Designing a nanobody against NblA

The surface this nanobody is modelled to cover on NblA, a cyanobacterial phycobilisome degradation protein, is mostly helical, with a few loop residues and a mix of oily, polar and charged side chains. No experiment backs the structures or outcomes described here; all are computed predictions.

Target: MHMVLIRDIAHNAITTGSLSLANEQKLRLMLKQKYEQEDLEAFMNLQQAVILGKVKQQSRQIAS

Starting nanobody: QVQLVESGGGLVQTGDSLRLSCAASGRTFSIFEMGWFRQAPGKERELVAAILILVDDTYYADFAKGRFTISRDNAKNMLYLRMSSLKPEDTAVYYCAASSNIPREFTEEKADYWGQGTQVTVSS

Predicted starting complex, target first:
Amino acid sequence: MHMVLIRDIAHNAITTGSLSLANEQKLRLMLKQKYEQEDLEAFMNLQQAVILGKVKQQSRQIAS
Amino acid sequence: QVQLVESGGGLVQTGDSLRLSCAASGRTFSIFEMGWFRQAPGKERELVAAILILVDDTYYADFAKGRFTISRDNAKNMLYLRMSSLKPEDTAVYYCAASSNIPREFTEEKADYWGQGTQVTVSS
């Protein structure tokens, strides 16, 4: 694989337990483009992990 | 499985501000995008604003830009619509909606959950 997909960023964040500001910004840009159902599912899995506290979202920790 | 409850509507005067709230409850794991729609008498329901939950990416209809602000309280599963400089043409029933899908445009056909709506009436 030679390009970064939404699923790649989501999987990395779930694996490391952290979603950086930079990767959050990349996700925002990538969601404005065409994406596959697998990317959507991965994004939703990441959201669930954040809600459950399995992934720390850098932007929310700074803002609150 | 998910319930959406709007509040904050009412009768206000031209030029007033008003904040609508939407409480999401139940199993909200699958909610990916939320938004506000409105329907004025004799008109089609139209999107006002939407937000992607995880990354807070926002979208506004042209009539809302500069006057309305969508936001959410992450910890409370609350969605807000702050409306300022209200005009009689803003009179409508305002609906909170949520989707478990992300098309490039949040449409009412894509919304999986709806609130019952809250009336906003703006008098001259």
């Amino acid at each position: 694989m030679h390009m970064v997909l939404i699923r790649d960023i989501a999987h990395n964040a779930i694996t490391t337990g952290s979603l950086s500001l930079a990767n959050e910004q990349k996700l925002r840009l990538m969601l404005k483009q065409k994406y596959e159902q697998e990317d959507l599912e991965a994004f939703m899995n990441l959201q669930q992990a954040v809600i459950l506290g399995k992934v720390k979202q850098q932007s929310r920790q700074i803002a609150s | 499985q998910v319930q959406l409850v709007e509040s904050g509507g009412g009768l206000v005067q031209t030029g007033d501000s008003l904040r609508l709230s939407c409480a999401a409850s139940g199993r909200t794991f699958s909610i990916f995008e939320m938004g506000w729609f409105r329907q004025a008498p004799g008109k089609e329901r139209e999107l006002v604003a939407a937000i992607l939950i995880l990354v807070d990416d926002t979208y506004y209809a042209d009539f809302a830009k500069g006057r309305f602000t969508i936001s959410r309280d992450n910890a409370k599963n609350m969605l807000y619509l702050r409306m300022s400089s209200l005009k009689p043409e803003d009179t409508a029933v305002y609906y909170c909606a949520a989707s478990s899908n992300i098309p490039r445009e949040f449409t009412e056909e894509k919304a999986d959950y709806w609130g019952q709506g809250t009336q906003v009436t703006v008098s001259s």

Numbering runs sequentially along each chain, with no antibody scheme. Each round is compared with the parent sequence, the best design so far, beginning with a nanobody that cannot be placed confidently on the target.

Is V55F, in the binder's CDR2, affinity-enhancing, affinity-reducing or affinity-neutral? Prediction: roughly affinity-neutral. The new ring lies against target E24, L27, R28, L31 and F43, and its backbone hydrogen-bonds to R28. These plausible contacts bring no clear gain, and the parent sequence stays.

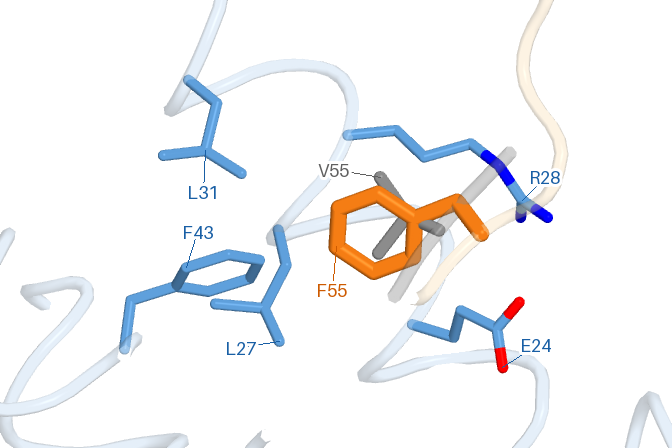
V55F beside target E24, L27, R28, L31 and F43, with the old side chain gray, the new one orange and target residues blue. In every panel, a dashed line is a polar contact in that particular model; only those that persist from model to model count as bonds in the text.

What happens to binding if we go with L54F and V55F in CDR2, plus P103K in CDR3? Prediction: it improves greatly. Binder F54 nestles among target L19, E24, F43, L46, Q47, V50 and Q57, with backbone hydrogen bonds to Q57 and R60. F55 covers the same patch as before, while K103 finds no steady partner in this model. Neighbouring rings burying oily surface are a likely explanation, though no substitution can take sole credit. This becomes the parent sequence.

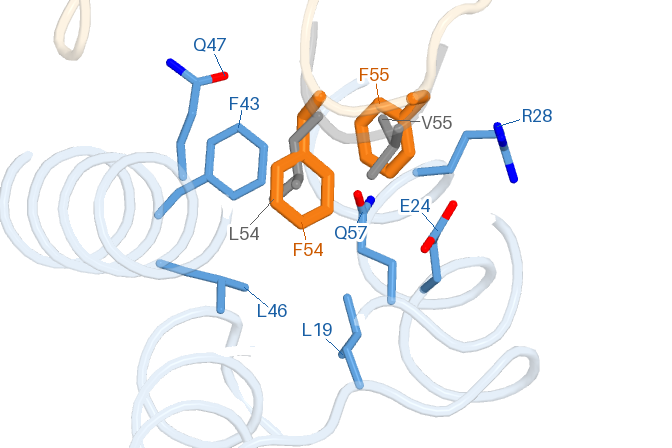
L54F and V55F with target L19, E24, R28, F43, L46, Q47 and Q57.

Does I31V, in CDR1, make this a weaker binder? Prediction: not weaker, just about equivalent. Isoleucine and valine both hydrogen-bond to target Q47 through the backbone, so the shorter side chain probably matters little. Binder R72 no longer sits near the like charge of target R60, to no evident benefit. The substitution is not kept.

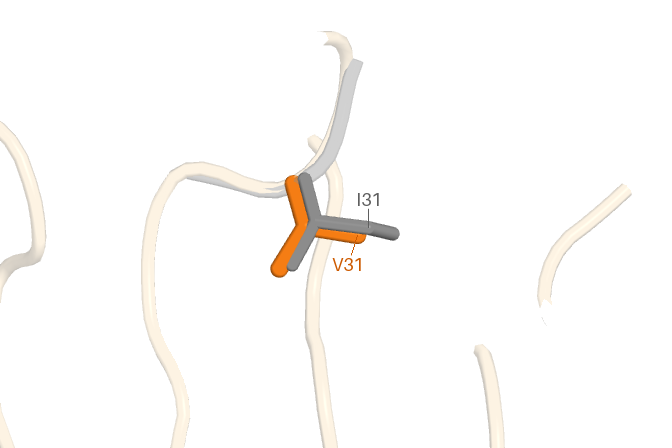
I31V, with no target residue near enough to draw.

Does the variant with F29Q in CDR1 and I53L and F55Y in CDR2 lose affinity? Prediction: yes, affinity is lost. Glutamine keeps the backbone bond to target Q47 but gives up the ring's packing on M44 and Q48. Tyrosine hydrogen-bonds to the backbone of target R28 but leaves L27, L31 and F43. Binder L53 adds a backbone bond to target R60, yet the lost nonpolar contact seems to outweigh the new bonds. The parent sequence stands.

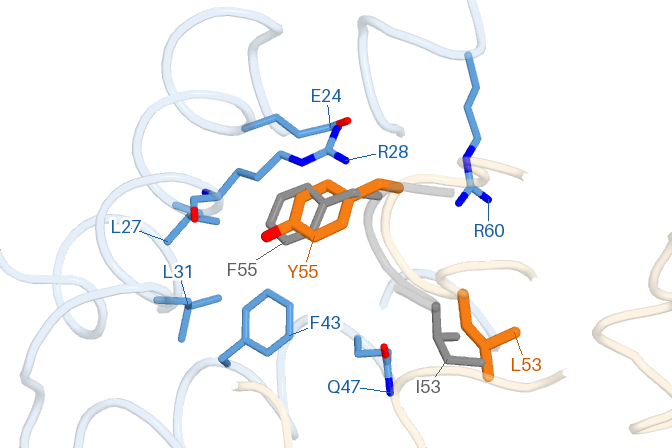
F55Y and I53L with target E24, L27, R28, L31, F43, Q47 and R60.

Could F29S, I53Y and F54I together weaken the interaction? Prediction: yes, severely. No reliable placement emerges, and the variant is dropped. Losing the rings that covered target M44 and Q48 and the hollow around F43, L46 and V50 is a plausible cause, but the bulkier residue at binder position 53 could also contribute.

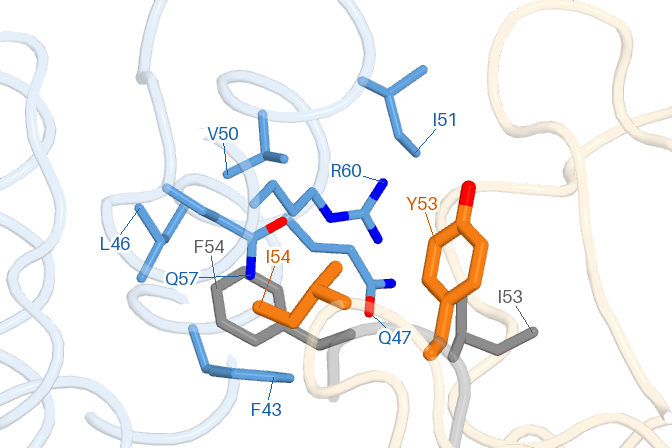
F54I and I53Y with target F43, L46, Q47, V50, I51, Q57 and R60.

Will F29R let the binder engage the target more strongly? Prediction: yes, more strongly. Phenylalanine rested on target M44 and Q48. Arginine still lies along M44, and also forms a salt bridge with E41 and a hydrogen bond to N45. Its long stem and charged tip appear to suit a spot where oily surface meets an acid. Binder framework residue N74 also settles against target I51. F29R joins the parent sequence.

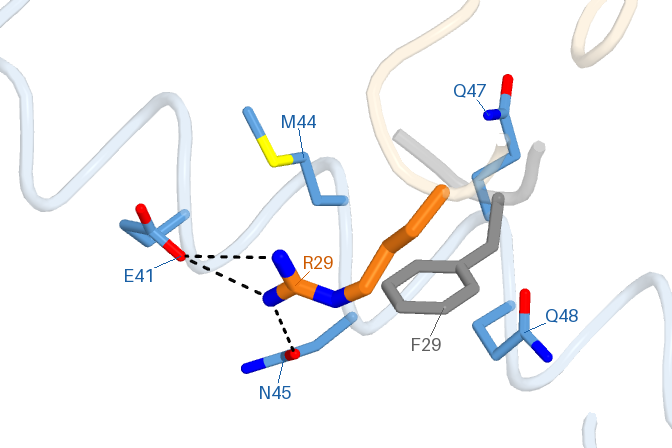
F29R with target E41, M44, N45, Q47 and Q48.

How should we categorise R29Y and F32L in CDR1, combined with I102F in CDR3? Prediction: affinity-reducing. Tyrosine touches target Q47 and Q48 but loses the links to E41, M44 and N45. Binder L32 keeps its predecessor's contacts with target L40, F43 and M44, and F102 extends from L31 and F43 to Y35 and L40. The missing salt bridge is a reasonable suspect, though it is not isolated here. None is retained.

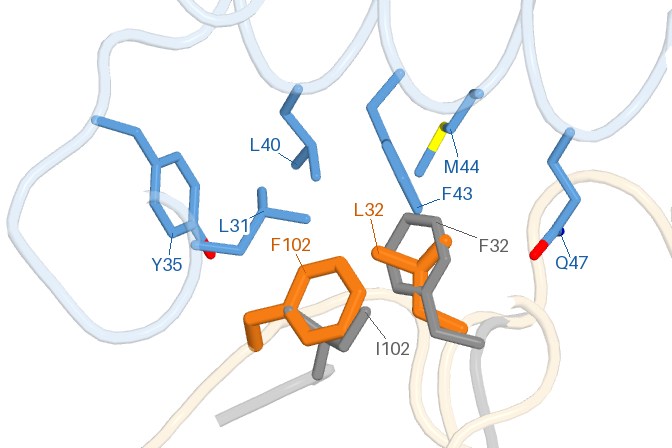
F32L and I102F with target L31, Y35, L40, F43, M44 and Q47.

What happens to binding with F32W alone? Prediction: it gets much weaker. Binder F32 sat against target L40, F43 and M44; tryptophan keeps F43 but shifts toward L31. Binder I102 takes over L40 and M44, while binder S30 and N74 lose their holds. The double ring is probably too large for this space, so phenylalanine stays.

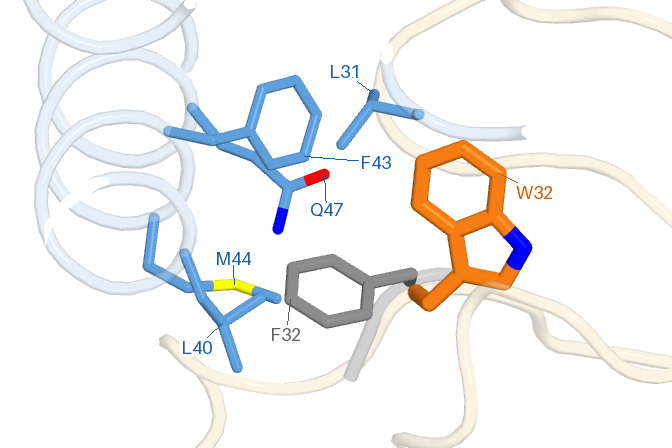
F32W with target L31, L40, F43, M44 and Q47.

Would F54L, F55L and D56G, all in CDR2, make this a weaker binder? Prediction: yes, a weaker binder. Binder L54 retains target F43, L46, Q47 and V50 but no longer reaches L19, E24 or L27. Binder L55 lets go of target L27 and L31, glycine drops the aspartate's contact with R60, and the salt bridge to E41 disappears. Leucine is oily but seems too small to replace these rings. The parent sequence is unchanged.

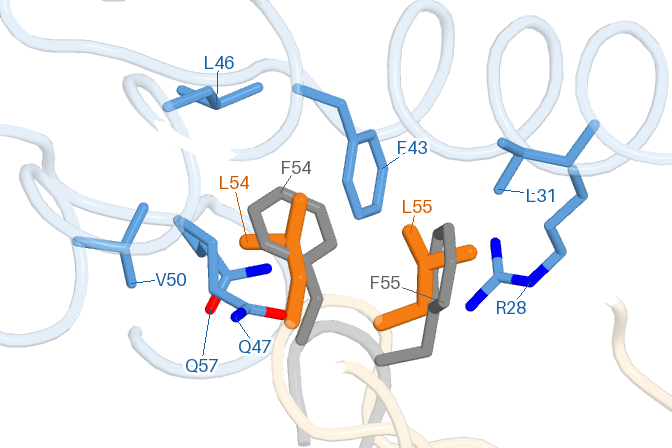
F54L and F55L with target R28, L31, F43, L46, Q47, V50 and Q57.

Does the F55R variant lose affinity for the target? Prediction: yes, a great deal. The phenylalanine covered target E24, L27, R28 and L31, whereas the arginine variant has no dependable pose and is discarded. Despite the acidic E24, a positive charge probably fits poorly on leucines close to target R28 and R60.

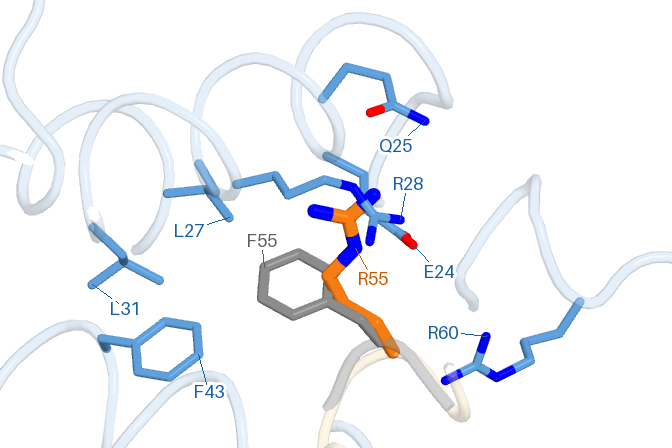
F55R overlaid on the parent's pose, with target E24, Q25, L27, R28, L31, F43 and R60.

Could I31V and D56G, with E105R in CDR3, weaken the interaction? Prediction: unlikely; they should strengthen it. Binder V31 preserves the backbone bond to target Q47, G56 only grazes R60, and position 105 has no steady contact before or after. Binder R29 and F54 gain backbone bonds to target Q47. Glycine may let CDR2 settle, or the shift in charge may help, but the contacts do not single out a cause. All three enter the parent sequence.

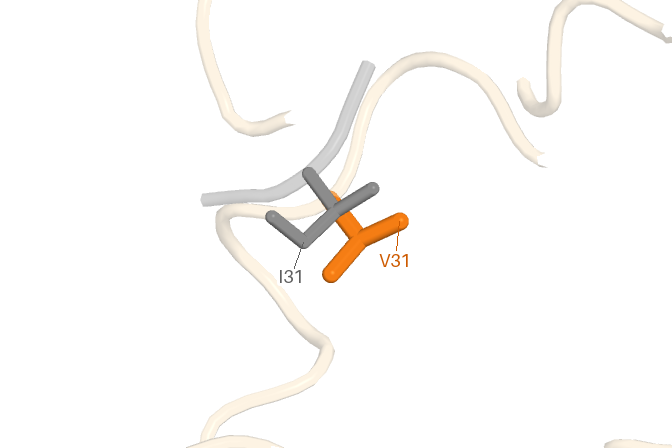
I31V, with no target residue within drawing range.

Will F32Y, G56Q and K103I make the binder engage more strongly? Prediction: no, far less strongly. Tyrosine keeps target F43 but loses M44. In the parent sequence, binder K103 now hydrogen-bonds to the backbone of target L31, K32 and Q33 and leans on Y35; isoleucine has no amine for those bonds and merely brushes Y35. Binder Q56 gains a hydrogen bond to target R60, apparently too little compensation. The set is rejected.

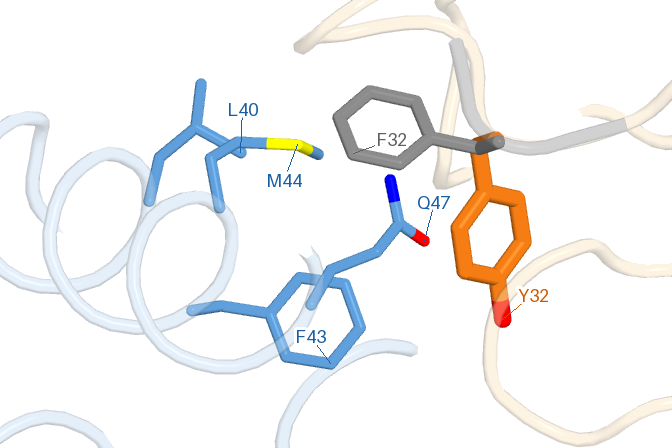
F32Y with target L40, F43, M44 and Q47.

Is the combination of F54Y, F55Y and I102V affinity-enhancing, affinity-reducing or affinity-neutral? Prediction: strongly affinity-reducing. The variant cannot be placed with confidence, and the parent sequence remains. The tyrosines would bring hydroxyls into largely oily sites, and valine shortens a side chain that touched target L31, L40 and F43. Either could be costly.

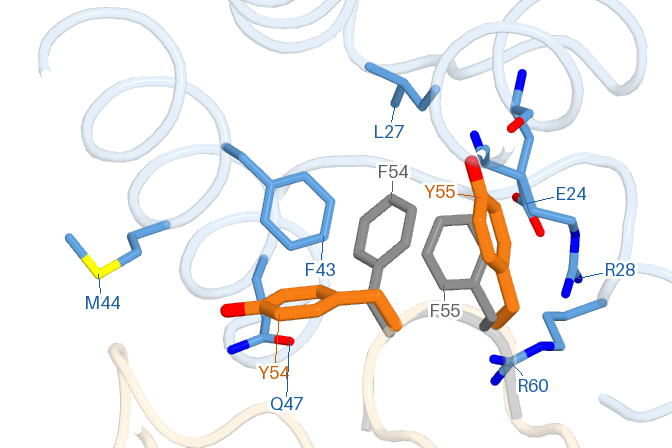
F54Y and F55Y overlaid on the parent's pose, with target E24, L27, R28, F43, M44, Q47 and R60.

What happens if we go with S30Y in CDR1, F55Q and K103M? Prediction: binding gets much weaker. Again no trustworthy pose appears. Glutamine removes the ring from target L27, L31 and F43, methionine cannot supply lysine's hydrogen bonds, and tyrosine adds bulk where serine only skimmed M44. Their shares cannot be separated, and none goes forward.

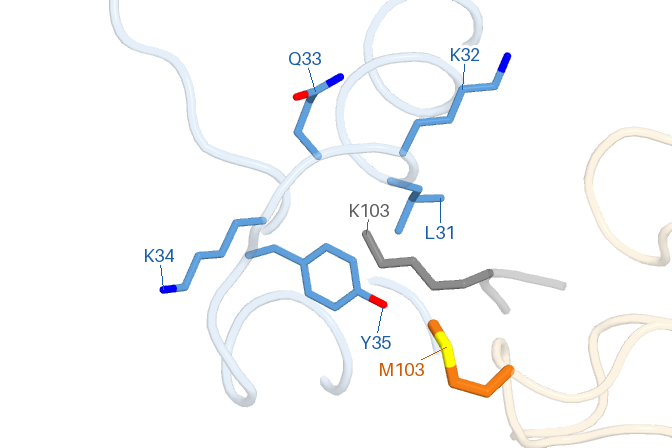
K103M overlaid on the parent's pose, with target L31, K32, Q33, K34 and Y35.

Do F54L and F55L, with S100T in CDR3, make this a weaker binder? Prediction: yes, far weaker. Binder L54 again falls short of target L19, E24 and L27, while L55 loses E24 and L31. Binder R29 comes away from target E41, M44 and Q47. Position 100 has no steady contact either way, which points toward the leucines. The parent sequence holds.

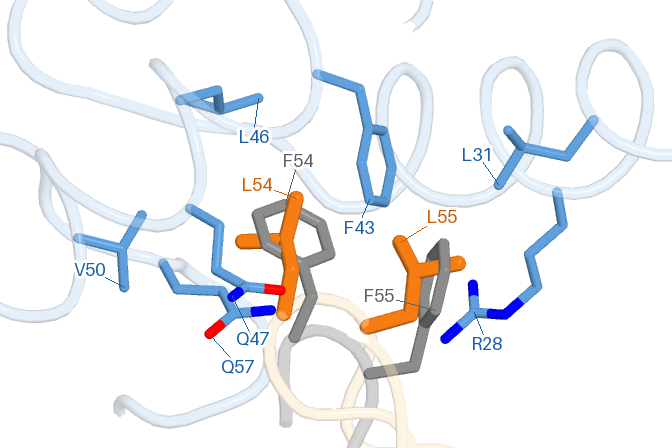
F54L and F55L with target R28, L31, F43, L46, Q47, V50 and Q57.

Does the F54S variant lose affinity? Prediction: yes, a large amount. Serine still touches target F43 and Q47 and keeps backbone bonds to Q47 and Q57, but abandons L19, E24, L27, L46 and V50 and the bond to R60. Binder D57 also ends up near the like charge of target E24. This lone substitution suggests that filling the hollow is essential, and F54 stays.

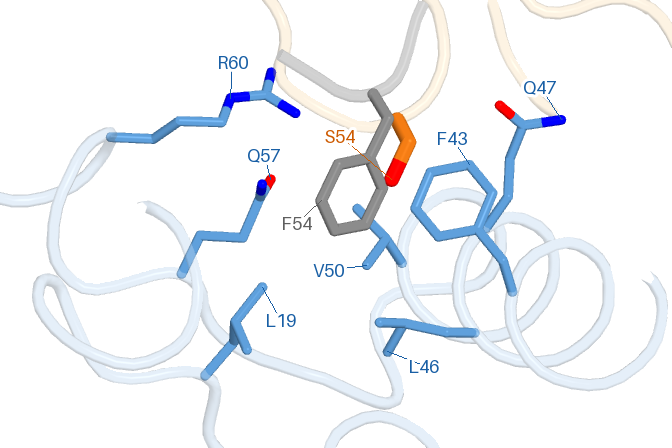
F54S with target L19, F43, L46, Q47, V50, Q57 and R60.

The best design overall carries F29R, I31V, L54F, V55F, D56G, P103K and E105R. It has a confident modelled interface and is predicted to bind far better than the start.

Final nanobody: QVQLVESGGGLVQTGDSLRLSCAASGRTRSVFEMGWFRQAPGKERELVAAILIFFGDTYYADFAKGRFTISRDNAKNMLYLRMSSLKPEDTAVYYCAASSNIKRRFTEEKADYWGQGTQVTVSS

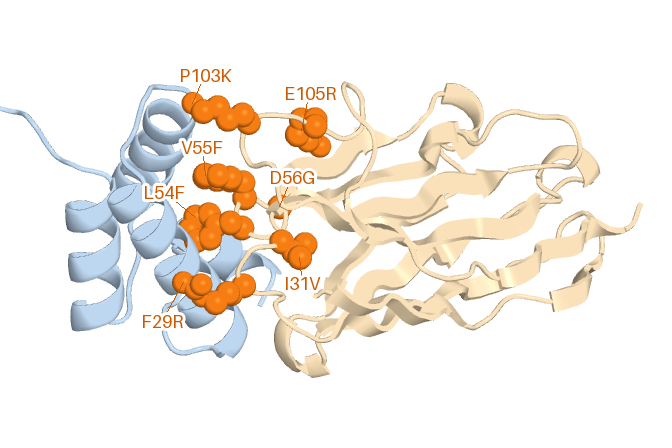
The final complex, target pale blue and binder pale orange, with side chains that differ from the start as orange spheres.

The predictions favor a nonpolar core built around target F43. Binder positions 54 and 55 do best as phenylalanines, the first filling the hollow lined by target L19, L46 and V50, the second covering L27, R28 and L31. Binder F32 on target F43 and M44 and binder I102 on target L31, L40 and F43 complete that core.

At the rim, they favor arginine at binder position 29 for target E41 and N45, and lysine at 103 for the backbone of target L31 to Q33, although that lysine is never changed alone. Binder D57 pairs with target R28, and backbone bonds to target Q47 leave room for isoleucine or valine at binder position 31. The clearest things to avoid are a small polar residue at 54, arginine at 55 and tryptophan at 32. Leucine or tyrosine at 54 and 55 also fares poorly, on evidence from combined substitutions.